Client: My target is a rhodanese domain-containing protein from candidate-phyla bacteria, and my binder is a nanobody. Where is the site?

Target: MTRFKTAAALIGFPVLTLFCGDVSTISPAKALEMIKNPATYLVDVRSVAEYYLVGHPVQAYNIPLTFWNETRQDFEPNENFVRDIKERFRTNDVLAFICRSGGRSRRAAEEALKAGFAEVYNVDEGFEGEKDENGLRTVGGWRNRGLPYTYEINRDLIYRGSKAGGDSR

Starting nanobody: EVQLVESGGGLVQTGGSLRLSCTASGSTIGLYNLGWYRQVPGTQYELVAGIDVNGTTYYEDSVKGRFTISRDNAKNTLYLQMNSLKPEDTGMYYCAGISDTEDYESWGQGTQVTVSS

Here is the predicted structure of the unmutated complex.
Amino acid sequence: MTRFKTAAALIGFPVLTLFCGDVSTISPAKALEMIKNPATYLVDVRSVAEYYLVGHPVQAYNIPLTFWNETRQDFEPNENFVRDIKERFRTNDVLAFICRSGGRSRRAAEEALKAGFAEVYNVDEGFEGEKDENGLRTVGGWRNRGLPYTYEINRDLIYRGSKAGGDSR
Amino acid sequence: EVQLVESGGGLVQTGGSLRLSCTASGSTIGLYNLGWYRQVPGTQYELVAGIDVNGTTYYEDSVKGRFTISRDNAKNTLYLQMNSLKPEDTGMYYCAGISDTEDYESWGQGTQVTVSS
Repeated sequence: MTRFKTAAALIGFPVLTLFCGDVSTISPAKALEMIKNPATYLVDVRSVAEYYLVGHPVQAYNIPLTFWNETRQDFEPNENFVRDIKERFRTNDVLAFICRSGGRSRRAAEEALKAGFAEVYNVDEGFEGEKDENGLRTVGGWRNRGLPYTYEINRDLIYRGSKAGGDSR
Repeated sequence: EVQLVESGGGLVQTGGSLRLSCTASGSTIGLYNLGWYRQVPGTQYELVAGIDVNGTTYYEDSVKGRFTISRDNAKNTLYLQMNSLKPEDTGMYYCAGISDTEDYESWGQGTQVTVSS
């Protein structure tokens, strides 16, 4: 049972008691279906550059879990991630998180759950999927499965924080 | 890993043209989804134009018809041709790349474009 307590009300969750709570995992196709419901949103937690340059799911908001640090040549946490999601969504909204291949989005969903969002999901496989044996991203993922994605910038969906990638200077 | 260096910025009058170049070293740009970002004073970075590993391009609405992104894999160089420049195009222009195969980004140091009236 991955859907949980935050229904404070509680819950008859029969499975595992965790100190950090449980995150439900859904397929890309299920996520597309779910965001047709009211107050249900797809949140892409990849970097701003990934969202723009690699493309992104249609209707996905961009709120990065991590930022690229050019000086260190590595990603660093968005320390304001919870604030960023609460500025855009209410805690009774349903949020499905997606990233490149599922790792960052699982962590994002866990952070949102801890912050009081009642219903959160991790989109399995992510946008680009996993690497195959040759290092190419051909294994699953929103894009490889032919689900709708775009490079178009919808100003209502883009990240509006101060760190829009490239903050290495 | 790839290093990106921009050039071609400068001062130009309204209606003029500039061609920005972004030369890569350390890796081939054909493995990267690439783009040009700009930072206009007082604003966050915005994507101006992008080109993915398959050659699919994107342009921000305010530059469509005026700017053209292209790349030359043999010269390991990304270009931005900017025509019909306007004062609101003034800003620091950055080349950026996202590796198609690794969890890696690269950003250049920027080149200044100033469009005078």

Consultant: It spans the target's helical patch around L53 and V54, the aromatic W68 and F75, and loops bearing R100, K131 and R137. Numbering is sequential along each chain, with no antibody scheme. Structures and outcomes alike are computed rather than measured, and may be mistaken.

Client: The binder's CDR3 residue D100 lies near the target's like-charged E128. Does D100->S improve binding?

Consultant: Yes, in the prediction, so this becomes the baseline for further changes. Serine only grazes target R100 and R137, suggesting the gain comes from relieving repulsion.

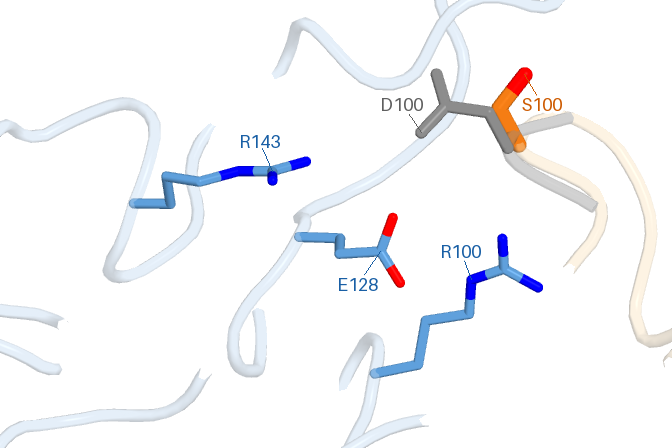
D100->S near target R100, E128 and R143, with the old side chain gray, the new one orange and target residues blue. Here and below, any dashes link polar atoms that lie close in one sampled model; only those that persist from model to model count as bonds in the text.

Client: Binder E102 has a backbone hydrogen bond to target R100 and a salt bridge to K131. Does E102->D leave binding intact?

Consultant: Yes, predicted binding is essentially untouched, and the baseline stays. Both contacts survive, so a shorter acid seems sufficient.

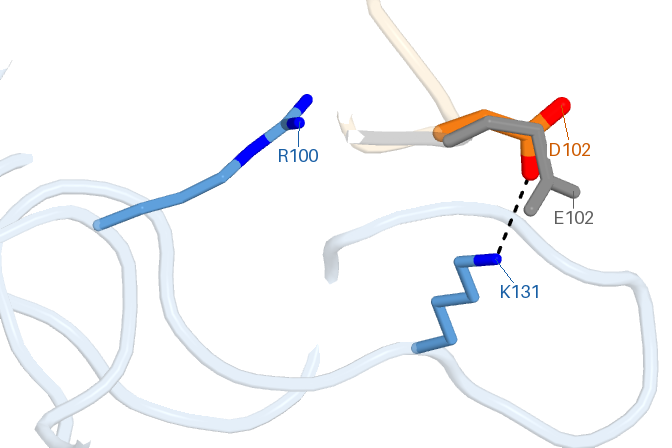
E102->D beside target R100 and K131.

Client: Binder E105 hydrogen-bonds to target S47 and W68, rests against W68 and F75, and sits near acidic E50. Would E105->D, if built, beat the baseline?

Consultant: Probably not; it is predicted to fall far short. Aspartate keeps the aromatic contacts but loses both hydrogen bonds, likely leaving its charge poorly compensated.

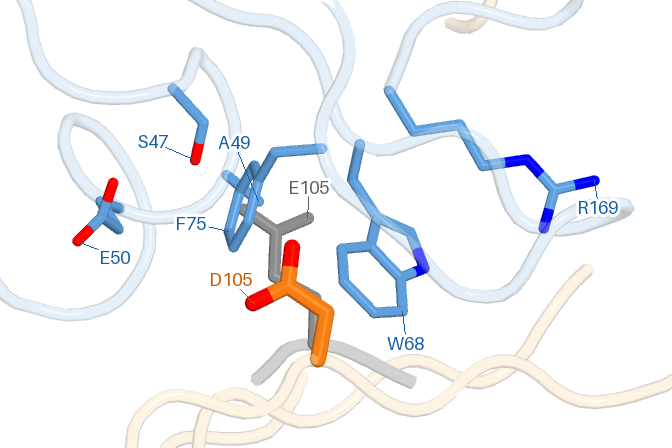
E105->D among target S47, E50, W68 and F75.

Client: If the binder carried E102->Y, at its link to target R100 and K131, would binding get stronger?

Consultant: No, it is expected to weaken greatly. Tyrosine finds no stable contact, perhaps because a bulky neutral ring suits this basic patch poorly.

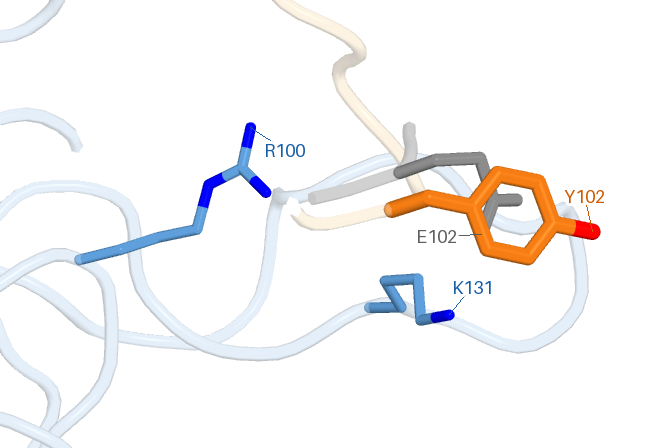
E102->Y beside target R100 and K131.

Client: Back at the binder's glutamate against target W68 and F75, is E105->M stronger or weaker?

Consultant: Stronger, as modelled, and it becomes the baseline. Methionine lies against target A49, W68 and F75, while binder Y37 gains a hydrogen bond to A49's backbone. A nonpolar chain probably suits those rings and avoids repelling E50, outweighing glutamate's lost hydrogen bonds.

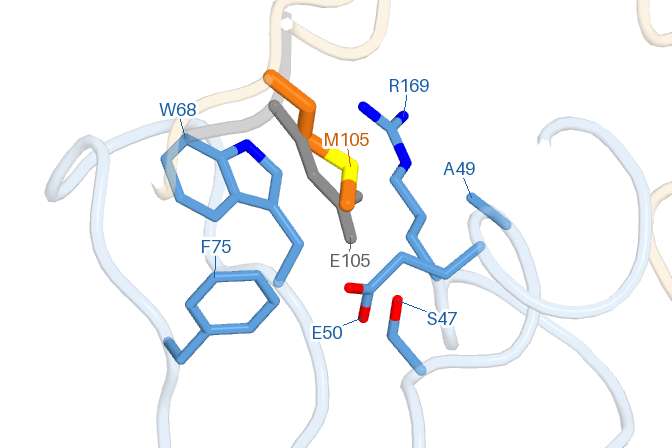
E105->M among target A49, E50, W68 and F75.

Client: Binder E102 still engages target R100 and K131. Does E102->Y improve binding on this baseline?

Consultant: No, predicted binding is again much worse. Tyrosine has no lasting partner, and binder Y37 lets go of target A49. Methionine apparently cannot offset the loss.

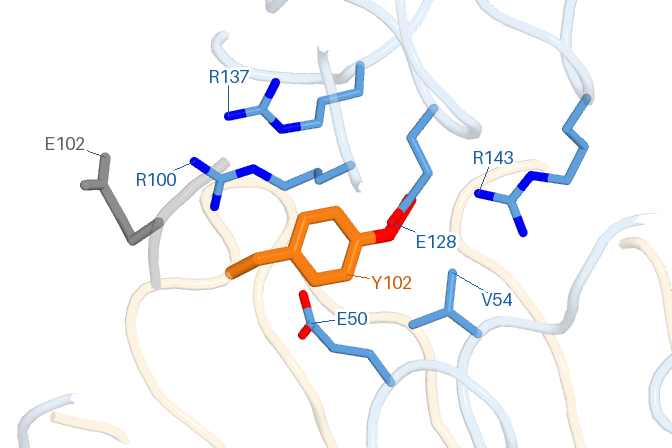
E102->Y near target R100, E128 and R137, with the old binder laid onto the new pose.

Client: The binder's N33, in CDR1, touches target L53; its Y58, in CDR2, touches target Y151 and E152. Does N33->Y + Y58->F leave binding intact?

Consultant: Yes, and predicted binding improves, so both enter the baseline. Y33 contacts target L53, V54 and R143 and hydrogen-bonds to E128 and R143, while F58 meets L53 and Y151. Broader coverage of the hydrophobic patch may help, but this trial cannot apportion credit.

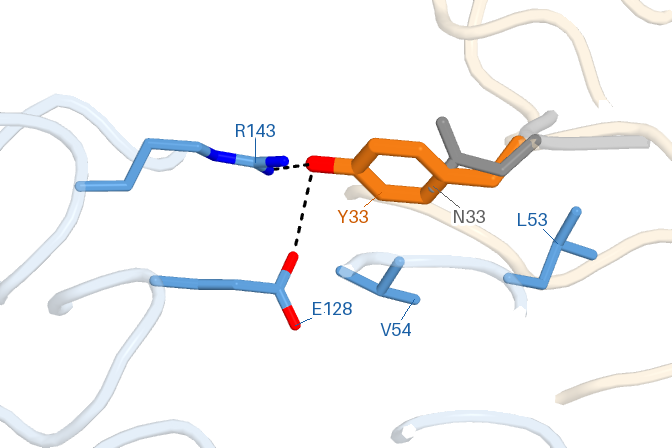
N33->Y among target L53, V54, E128 and R143.

Client: Binder S99 hydrogen-bonds through its backbone to target R100. Would an S99->W variant beat the baseline?

Consultant: Probably not; its computed binding falls far short. Tryptophan only brushes R100, and binder Y33 loses its bond to target E128. The bulk may distort CDR3.

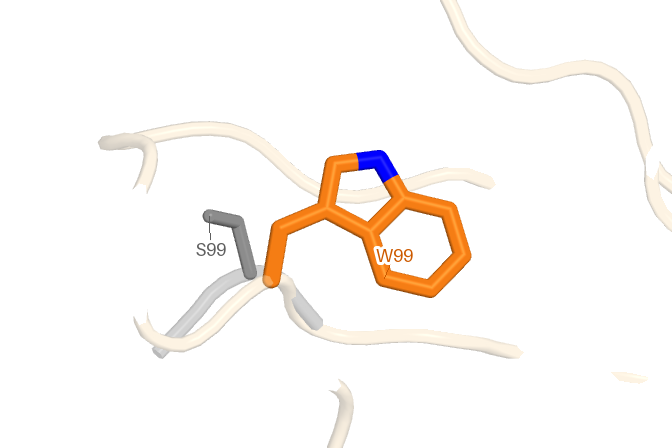
S99->W, with no target residue close enough to draw.

Client: The backbones of binder S99 and S100 bond to target R100 and R137, respectively. Would S99->Q + S100->E strengthen binding?

Consultant: No, it is predicted to weaken sharply. The binder shifts, leaving Q99 without a steady partner and E100 against target Y52. Added bulk, restored negative charge or both could be responsible.

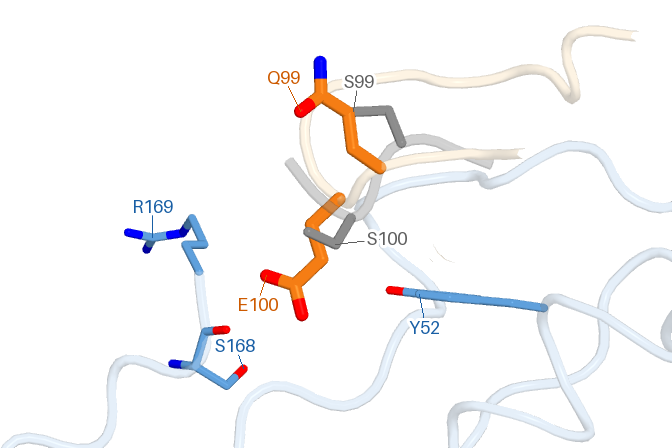
S99->Q + S100->E near target Y52, S168 and R169, with the old binder laid onto the new pose.

Client: Binder Y104 hydrogen-bonds to target Q73. Is Y104->P stronger or weaker than the baseline?

Consultant: Much weaker, by prediction. Proline scarcely reaches target W68, and the binder's Y37 and W107 lose hydrogen bonds to target A49 and E70. Removing the aromatic ring and constraining the backbone may both hurt.

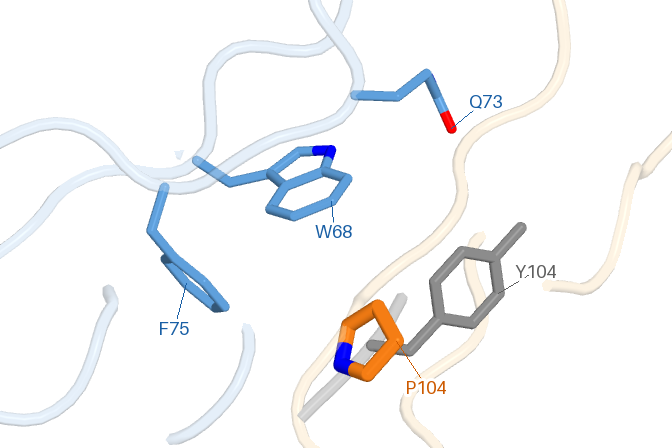
Y104->P beside target W68, Q73 and F75.

Client: Binder G35 skims target L53, and E102 bonds through its backbone to target R100. Does G35->L + E102->D improve binding?

Consultant: No, modelled binding is far worse. Leucine presses against L53 and aspartate keeps the bond, but binder Y37 and W107 lose theirs. Since E102->D is neutral on an earlier baseline, I suspect crowding by leucine, though no trial isolates it.

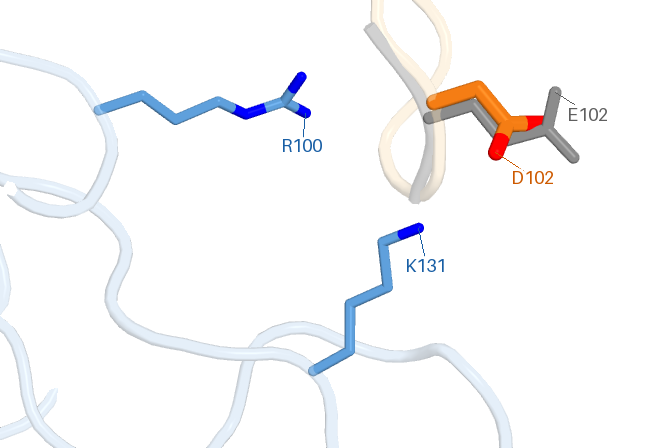
E102->D next to target R100 and K131.

Client: Binder M105 nestles against target A49, W68 and F75. Does M105->D leave binding intact?

Consultant: No, it impairs predicted binding. Aspartate still touches both rings but loses A49, and probably pays for bringing charge to a nonpolar surface near target E50.

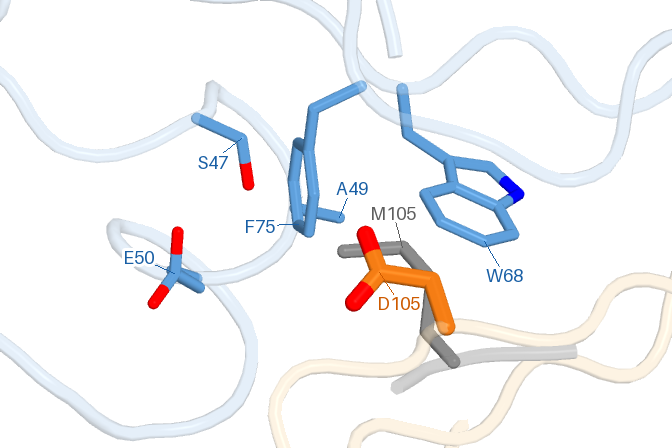
M105->D among target A49, E50, W68 and F75.

Client: Returning to the binder tyrosine that hydrogen-bonds to target Q73, would Y104->F beat the baseline?

Consultant: Probably not; they are predicted to be even, so tyrosine stays. Phenylalanine gives up the bond but leans on target W68 and Q73, suggesting the ring matters more than the hydroxyl.

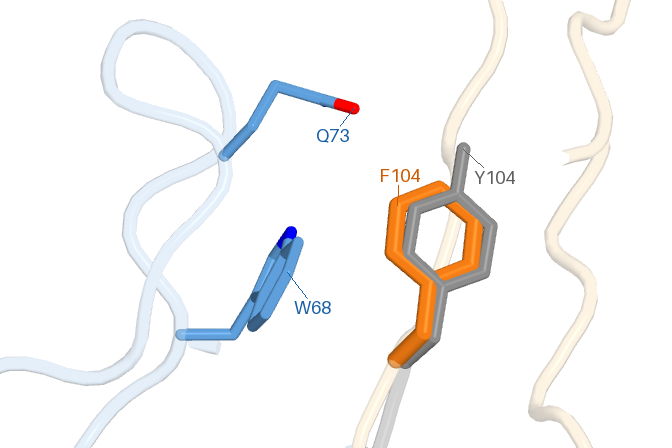
Y104->F beside target W68 and Q73.

Client: Binder Y33 covers target L53 and V54 and bonds to E128 and R143; binder T101's backbone bonds to target K131. With Y33->M + T101->V, would binding get stronger?

Consultant: No, it is expected to become far weaker. Valine keeps its bond and adds contact with target G135 and L136. Methionine retains L53 and V54 but neither hydrogen bond, a plausible cause that the paired change leaves unproven.

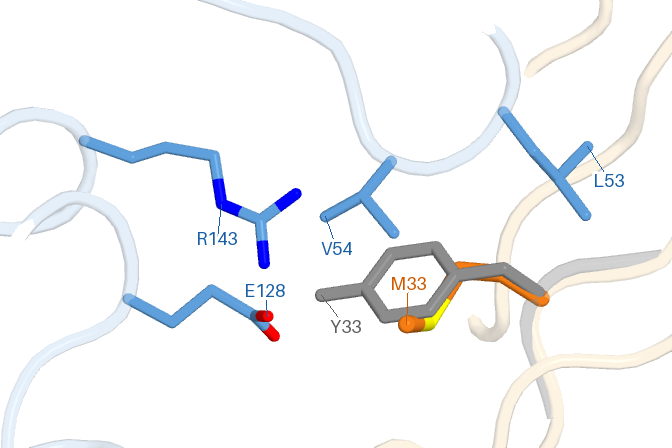
Y33->M among target L53, V54, E128 and R143.

Client: Binder I98, in CDR3, sits against target A49, E50, L53 and V54. Is I98->Q a stronger or weaker binder?

Consultant: Weaker, in the prediction. Glutamine loses those contacts and meets target R100 instead, probably because a polar amide is a poor match for the largely nonpolar helical patch.

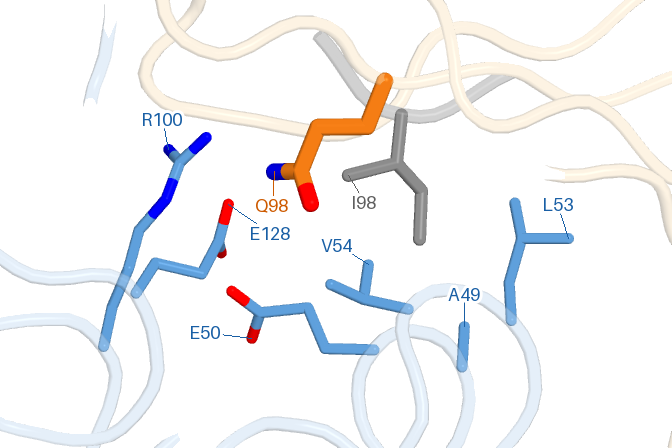
I98->Q near target A49, E50, L53, V54 and R100.

Client: Binder S106 makes only glancing contact with target E70. Does S106->Y improve binding?

Consultant: No, it makes computed binding worse. Tyrosine settles on no partner, and the neighboring binder W107 loses its backbone bond to E70. The larger side chain may disturb the end of CDR3.

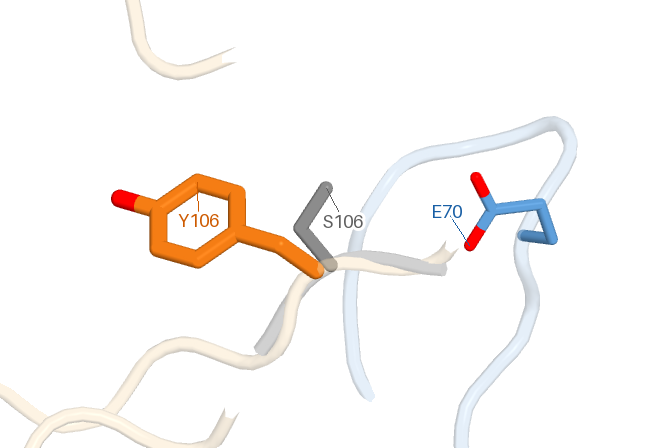
S106->Y near target E70.

Client: Which design comes out best, and what does this target want from a binder?

Consultant: The best carries N33->Y + Y58->F + D100->S + E105->M and is predicted to bind far better than the start, with a confidently modelled interface.

Final nanobody: EVQLVESGGGLVQTGGSLRLSCTASGSTIGLYYLGWYRQVPGTQYELVAGIDVNGTTFYEDSVKGRFTISRDNAKNTLYLQMNSLKPEDTGMYYCAGISSTEDYMSWGQGTQVTVSS

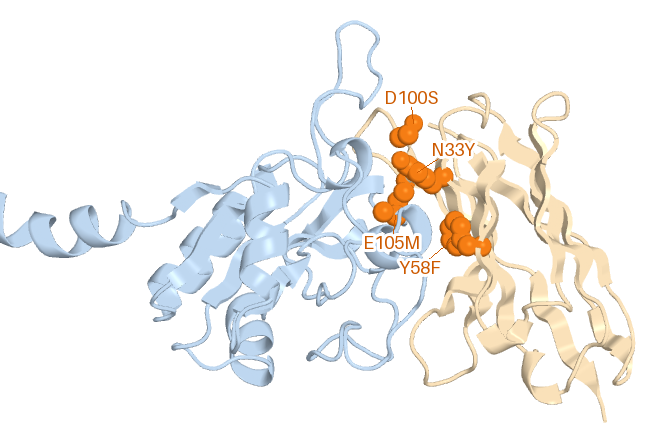
The whole final complex, with the target pale blue, the binder pale orange and side chains that differ from the start as orange spheres.

The predictions favor nonpolar cover for the target's helix around L53 and V54, supplied by binder I98 and by Y33 and F58, which arrive together, alongside framework Y37 and L47. Tyrosine at 33 also offers hydrogen bonds to target E128 and R143. Against target W68 and F75, they favor methionine over either acid at binder 105, with an aromatic ring at 104, either tyrosine or phenylalanine.

Along the target's basic loops, they favor small, neutral serines at binder 99 and 100 and an acid at 102, preserving CDR3's backbone hydrogen bonds beside the salt bridge from binder D103 to target R100. They argue against an acid at binder 100, large rings at 99, 102 or 106, glutamine at 98, proline at 104 and, less certainly, bulk at 35.